The surface this binder covered was mostly helical: a stretch of helix where small and hydrophobic side chains sat among charged ones, the short loop after it, the start of the next helix, and a helical patch farther along the chain. It belonged to a DNA-binding protein from Betaproteobacteria, and the binder was a 126-residue nanobody.

The target sequence: MPPSTMAALEKLGADLAVARLRRHESLKTWSQRLGVTVPTLLRLEAGDPGVGIGILATALWLIGRDAELSQLAAPEHDQGALDKDVRQAIALGKQRAQASAEARMNRRDKEGGEQ

The starting nanobody: QVQLVESGGGLVQAGGSLRLSCAASGRYSDLYAMGWYRQAPGKQRELVAAIGSDGTTAYGDFVKGRFTISRGNAKNTVYLQMNSLSVEDTAVYYCAAFAGLSIEDDDLTPESWAYWGQGTQVTVSS

The predicted pose of the binder on its target:
Amino acid sequence: MPPSTMAALEKLGADLAVARLRRHESLKTWSQRLGVTVPTLLRLEAGDPGVGIGILATALWLIGRDAELSQLAAPEHDQGALDKDVRQAIALGKQRAQASAEARMNRRDKEGGEQ
Amino acid sequence: QVQLVESGGGLVQAGGSLRLSCAASGRYSDLYAMGWYRQAPGKQRELVAAIGSDGTTAYGDFVKGRFTISRGNAKNTVYLQMNSLSVEDTAVYYCAAFAGLSIEDDDLTPESWAYWGQGTQVTVSS
């Protein structure tokens, strides 16, 4: 896993620990609310990539931040595809717009795509 | 993401004293409960002392007033003053930490601690 991704998970886990402490929740009480063991909660707060995404989503829900989870990969916020999408109306499907943005940059690579 | 570095271990005669220190670094380390565990060969790790980020303390039953845990002014460093040492205190002493204000809110078993130091050897000669 890329180092920057590991660092991001570690930061997210640490921020979740702060959110728990600001609510005056112990590991015991918070783990019960999450439906996990204390060791699993410790792994979540350490940013362990092996913790299930459902547990992360539930922790964000408990602190009122799960709506932001649904926005993380929103096509309308994809800056990496920005210049590819400028040429085209958004009326096309969003998944196709993202795939089209990547495909448009790779269309000159047409030999690799058809074999 | 929190690193713990122990120091102060070594060889000491029975009846003597040692002072261990542990420095925590990393994100939000000043919000961490910290503590000391020890492990003798063939035994499980056992709690020596713990201190919450709010200053609450707990001690293992075998301590019997001989050891004192304290937190430095910067709050990311803890000390263990060990007095009246005996050969039964010979062990590797590990610093440990987890995000917690009071150590009274959680069970202090080894499984409750997120981060561990590499350990420092304490050897008490008779």
């Amino acid at each position: 896993m890329p180092p920057s991704t590991m660092a991001a998970l570690e930061k997210l886990g640490a921020d979740l620990a702060v959110a728990r402490l600001r609510r005056h929740e112990s590991l015991k009480t918070w783990s019960q609310r999450l439906g996990v063991t204390v060791p699993t909660l410790l792994r979540l707060e350490a940013g362990d990539p092996g913790v299930g995404i459902g547990i992360l989503a539930t922790a964000l829900w408990l602190i009122g931040r799960d709506a932001e989870l649904s926005q993380l990969a929103a096509p309308e916020h994809d800056q990496g595809a920005l210049d590819k999408d400028v040429r085209q109306a958004i009326a096309l499907g969003k998944q196709r717009a993202q795939a089209s943005a990547e495909a448009r940059m790779n269309r000159r690579d047409k030999e690799g795509g058809e074999q | 993401q929190v690193q713990l570095v122990e120091s102060g271990g070594g060889l000491v005669q029975a009846g003597g004293s040692l002072r261990l220190s542990c420095a925590a670094s990393g994100r939000y380390s000043d919000l961490y409960a910290m503590g000391w565990y020890r492990q003798a060969p063939g035994k499980q790790r056992e709690l020596v002392a713990a201190i919450g980020s709010d200053g609450t303390t707990a001690y293992g039953d075998f301590v019997k007033g001989r050891f004192t845990i304290s937190r430095g002014n910067a709050k990311n460093t803890v000390y263990l003053q060990m007095n009246s040492l005996s050969v039964e205190d010979t062990a590797v002493y590990y610093c440990a930490a987890f995000a917690g204000l009071s150590i009274e809110d959680d069970d202090l078993t080894p499984e409750s601690w997120a981060y561990w130091g590499q350990g420092t050897q304490v050897t008490v000669s008779s």

Every structure here was predicted, and every verdict on binding was computed from those structures, not measured. Residues are numbered sequentially along each chain, not by an antibody scheme.

At the start, the nanobody's framework residue Q1 lay against target A14, while Y28 and L31 in CDR1 rested on target V18 and L21, respectively. In CDR3, F98 leaned on target L27, and A99 touched target L21 while its backbone hydrogen-bonded to target R20. D106 both nestled against target L27 and hydrogen-bonded to its backbone. Each variant was built on the best design so far, which I'll call the template.

For F98->L/D106->R, the predicted effect on binding was strongly unfavorable. Both CDR3 residues that held target L27 changed together: one lost its aromatic ring, and the other went from a short acid to a long base. Arginine probably could not reproduce aspartate's hydrogen bond, but the model found no reliable pose in which to check.

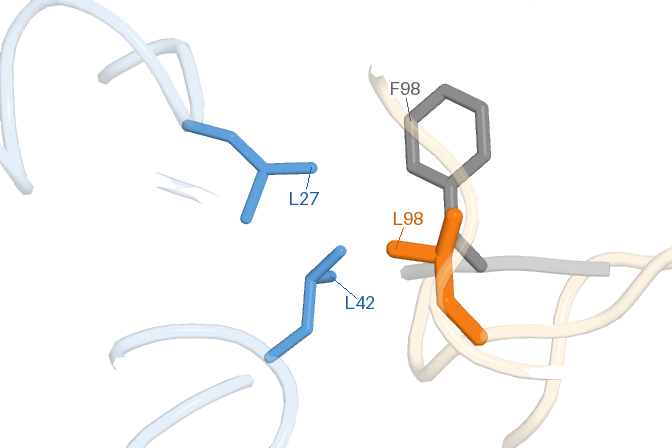
F98->L is shown near target L27 and L42, with the old side chain gray, the new one orange and target residues blue. Each close-up shows one of several predicted models, with close polar atoms joined by dashes; the text goes by what most predictions agree on, which may be fewer bonds.

When F98->D/L101->G was introduced into the template, predicted binding was greatly weakened. A charge replaced the ring against target L27, and CDR3's L101, which had grazed target L21 and H24, lost its side chain. No dependable complex emerged. Stripping hydrophobic surface from opposite the target's leucines was a plausible cause, as was a floppier loop.

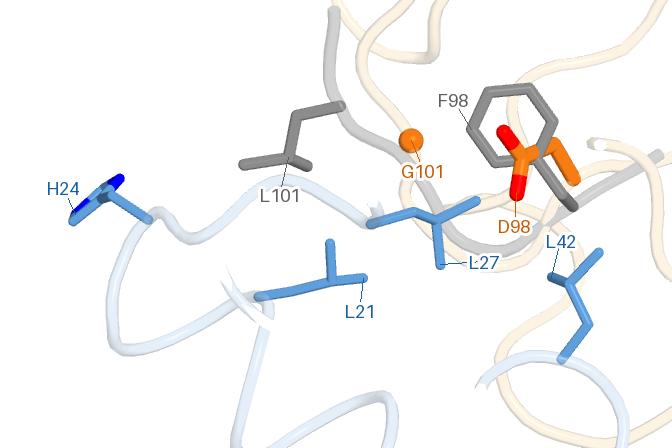
F98->D/L101->G is laid onto the earlier design's pose, with target L21, H24, L27 and L42.

As a result of A99->V/D105->Q, predicted affinity was lost. A99 had held its backbone against target R20, whereas D105, also in CDR3, had only brushed target S26 and K28. A branched valine may have crowded that close approach, though the variant's placement was uncertain and the two substitutions could not be separated.

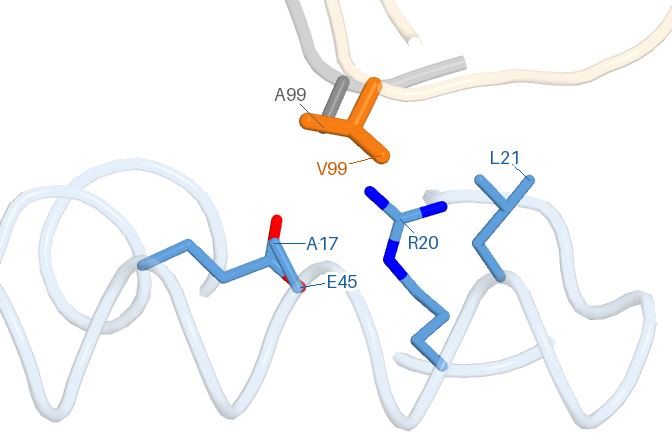
A99->V is shown among target A17, R20, L21 and E45.

Think of R27->Q/D105->T/D106->T as a large downgrade to modelled binding. R27 in CDR1 had no consistent partner and D105 was peripheral, so suspicion fell mainly on D106. Threonine is neutral and shorter in reach, and may have been a poor stand-in for a carboxylate at the backbone of target L27. The new contacts could not be assigned.

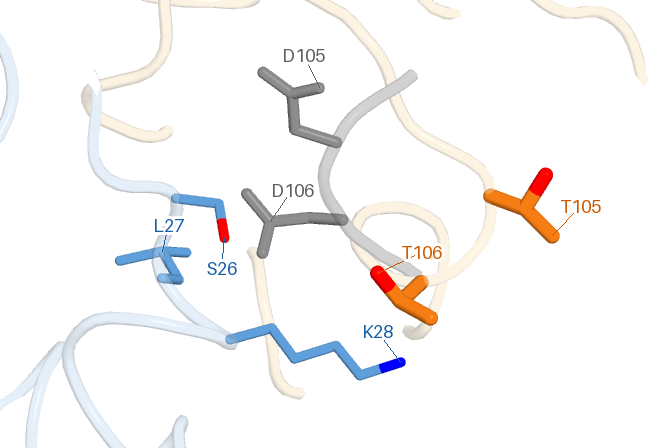
D105->T/D106->T is laid onto the earlier design's pose, beside target S26, L27 and K28.

Under A99->D/L101->A, computed affinity moved sharply downward, and the nanobody had no convincing position on the target. Both original side chains had been near target L21. The variant shortened one and put a charge on the other, which would be costly if it were buried against that leucine.

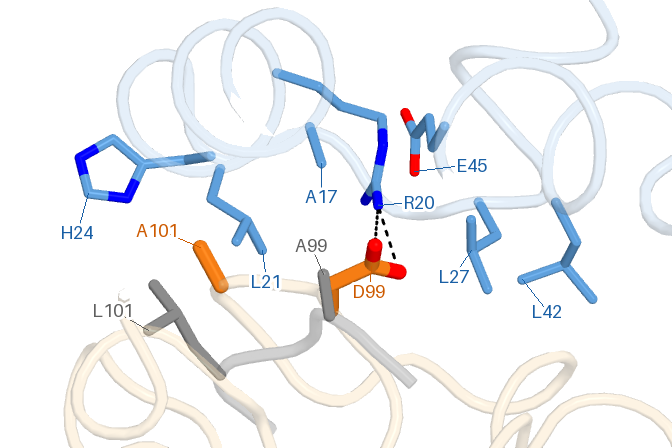
A99->D/L101->A is shown with target residues including R20, L21, H24 and E45.

The variant F98->R/G100->T gave a predicted affinity loss. R98 still rested on target L27, presumably through the hydrocarbon part of its side chain, and T100 skimmed target L21 as the glycine had. The contacts therefore didn't explain the loss, although arginine may be a less comfortable neighbor for leucine than a ring is.

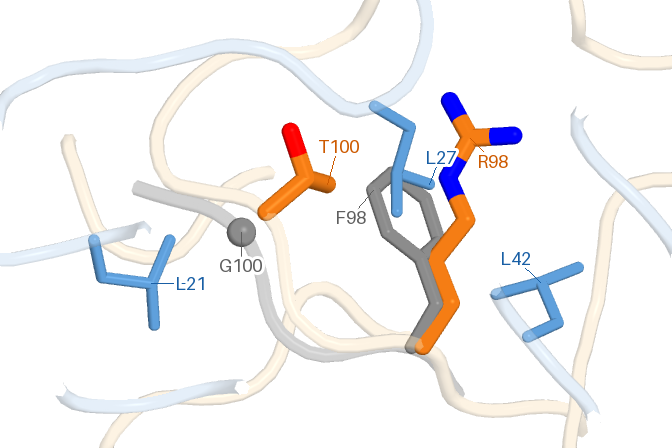
F98->R/G100->T is shown with target L21, L27 and L42.

For A99->K/D106->T/Y115->N, the computed effect on binding was heavily unfavorable. Y115 in CDR3 had made no lasting contact, but the other two positions had supplied the hydrogen bonds to target R20 and L27. A long lysine and a missing carboxylate could each have disturbed those bonds. No trustworthy pose remained, and the starting design was still the template.

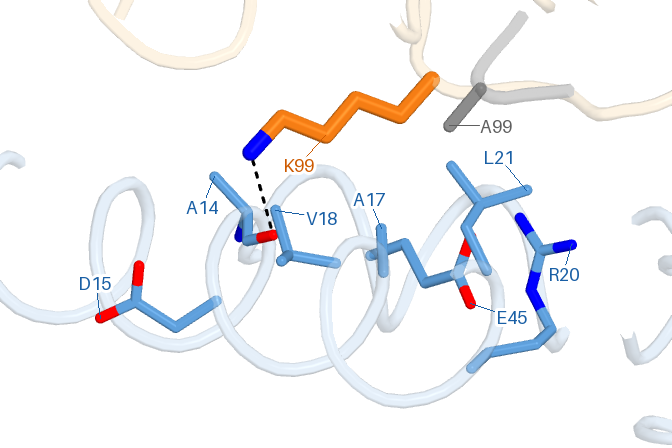
A99->K is shown with target residues including A17, V18, R20, L21 and E45.

When T56->S/F98->Y/A114->Q was introduced, predicted binding improved. Position 56 in CDR2 had no steady contact before or after, and tyrosine kept an aromatic ring on target L27. The visible difference was at 114 in CDR3: where alanine had no regular partner, glutamine lay against target L42 and hydrogen-bonded to its backbone. That added reach was a reasonable explanation, though it wasn't tested alone. All three substitutions were carried forward.

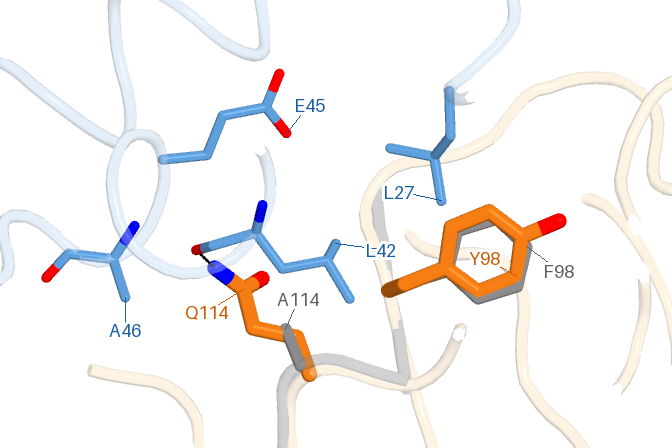
F98->Y/A114->Q is shown with target L27, L42, E45 and A46.

As a result of G52->A/E104->D, computed affinity fell. Neither position, one in CDR2 and one in CDR3, engaged the target in either form. Elsewhere, D106 lost its packing against target L27, so the effect may have travelled through loop shape. The pair was not kept.

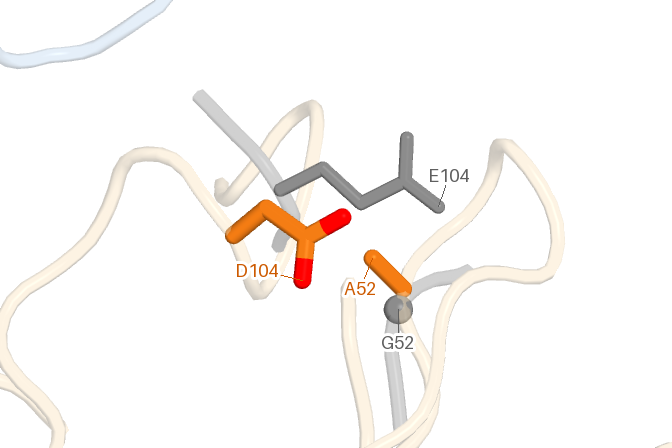
G52->A/E104->D is shown, with no target residue close enough to draw.

Think of Y28->F/A99->W as a severe downgrade to predicted binding. In this template, Y28 lay across target A14 and V18 and hydrogen-bonded to target D15, and phenylalanine lacked the hydroxyl suited to that bond. Tryptophan meanwhile put great bulk where A99's backbone met target R20. Either could have hurt, and the complex could no longer be modelled with confidence.

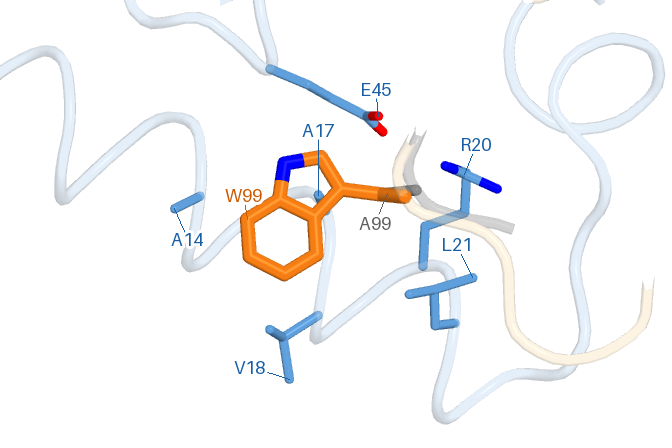
A99->W is shown with target residues including A17, V18, R20 and L21.

Under S29->V/G52->A, predicted affinity moved upward. Neither position 29 in CDR1 nor position 52 held on to the target, before or after, but the nanobody's L31 regained its contact with target L21. Perhaps valine helped settle CDR1. Notice that G52->A had now appeared in both a loss and a gain, so its own contribution was unclear. This variant became the template.

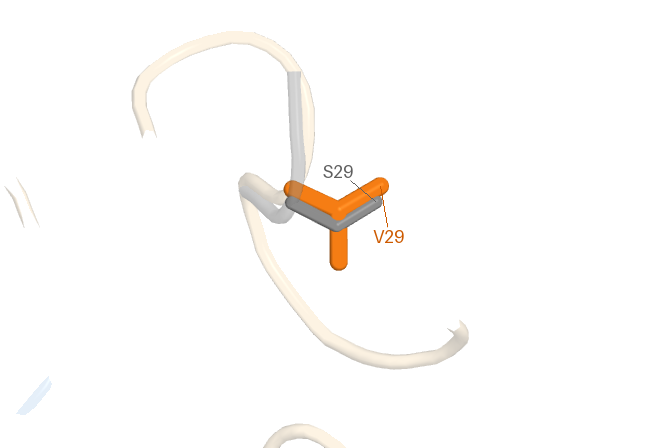
S29->V is shown, with no target residue near enough to appear.

The variant D105->S/D106->L gave a large predicted affinity loss, with no credible bound arrangement. D105 had scarcely reached target S26, but D106 had sat against target S26 and L27 and bonded to the backbone of L27. Leucine is shaped roughly like aspartate, yet its side chain cannot accept a hydrogen bond, which suggested that shape alone was not enough here.

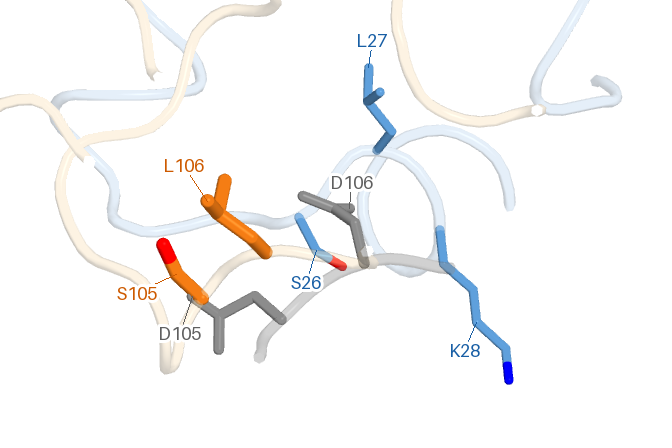
D105->S/D106->L is shown beside target S26, L27 and K28.

For L31->I/D106->T, the modelled effect on binding was very unfavorable, and here the new contacts could be read. T106 made no hydrogen bond to target L27 and only glanced off it. I31 met target V18 in place of L21, and the nanobody's R27 lost a contact with target A14. This fitted a need for aspartate at 106, although CDR1 had changed too.

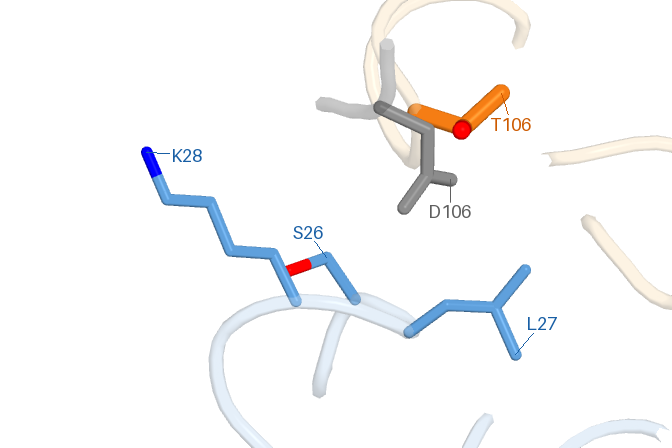
D106->T is shown with target S26, L27 and K28.

When Y28->D/S112->A/Q114->T was introduced, predicted binding was weakened, and the pose shifted. D28 kept target V18 and formed a salt bridge with target R22, but gave up tyrosine's contacts with target A14 and D15. In CDR3, position 112 remained marginal, while T114 lost glutamine's hold on target L42 and merely brushed target A46.

Elsewhere, A99 and L101 gained packing against target L21 and H24, respectively, but D106 lost its hydrogen bond. R27 stopped packing against target K11 and A14 and was left near the like charge of K11. Apparently a new salt bridge did not repay all that, and the template stood.

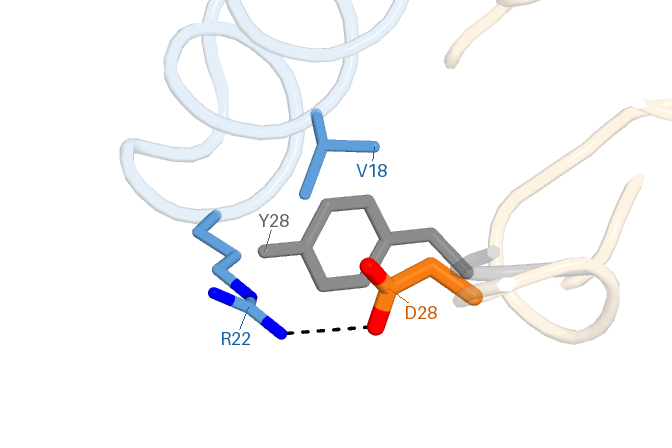
Y28->D is shown with target V18 and R22, the old binder laid onto the new pose.

As a result of L31->S/L101->I/S112->A, much predicted affinity was lost. L31 and L101 had both pressed on target L21, from CDR1 and CDR3, while S112 had only skirted target L27, V38 and L42. Making one leucine small and polar and rebranching the other may have uncovered that hydrophobic spot, but no pose was firm enough to confirm it.

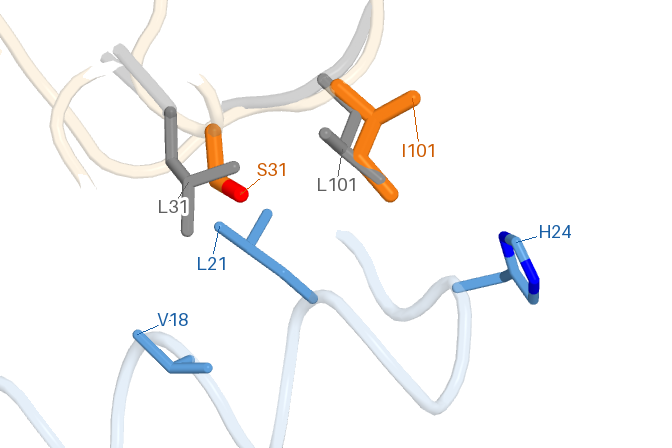
L31->S/L101->I is shown with target V18, L21 and H24.

Think of Y98->F/L108->Y as an upgrade to predicted binding. The restored phenylalanine stayed on target L27, and position 108 in CDR3 had no stable contact either way, so the local contacts offered no explanation. Farther off, R27 traded its packing on target K11 and A14 for a salt bridge with target D15, though it sat near the positive charge of K11. A99 regained target L21, and Y28 let go of target A14. The benefit may have been indirect, and both substitutions were kept.

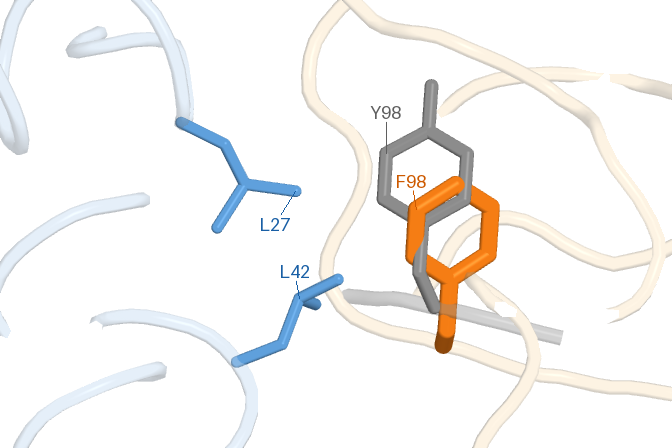
Y98->F is shown with target L27 and L42.

That variant was the best overall, with a confidently modelled interface and far better predicted binding than the start. Its net changes were S29->V/G52->A/T56->S/L108->Y/A114->Q.

The final nanobody: QVQLVESGGGLVQAGGSLRLSCAASGRYVDLYAMGWYRQAPGKQRELVAAIASDGSTAYGDFVKGRFTISRGNAKNTVYLQMNSLSVEDTAVYYCAAFAGLSIEDDDYTPESWQYWGQGTQVTVSS

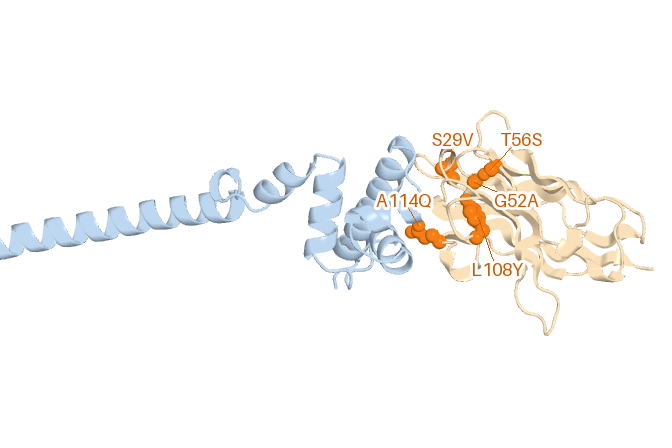
The whole final complex is shown with the target pale blue, the binder pale orange and the side chains that differ from the start as orange spheres.

So what did this target want? The predictions favored a CDR3 anchored around target L27. D106 ended up hydrogen-bonded to the backbone of target L27 and K28, at the start of a helix, where exposed amide groups suit a carboxylate. They favored an aromatic ring at 98, either phenylalanine or tyrosine, and a small alanine at 99, with its backbone on target R20. Leucine at 101 covered target L21 and the loop from H24 to S26.

Around that core, the favored design had arginine at 27 paired with target D15, tyrosine at 28 on target V18, and leucine at 31, now against target R22. Glutamine at 114 rested on target A46, without its earlier hydrogen bond to target L42.

Because substitutions always came in groups, the warnings are inferences too. The predictions disfavored every variant that replaced D106, enlarged A99, took the ring from 98, or changed the tyrosine at 28 or the leucines at 31 and 101. They favored preserving the chemistry of those positions and seeking gains at the rim of the interface and in the loop residues behind it.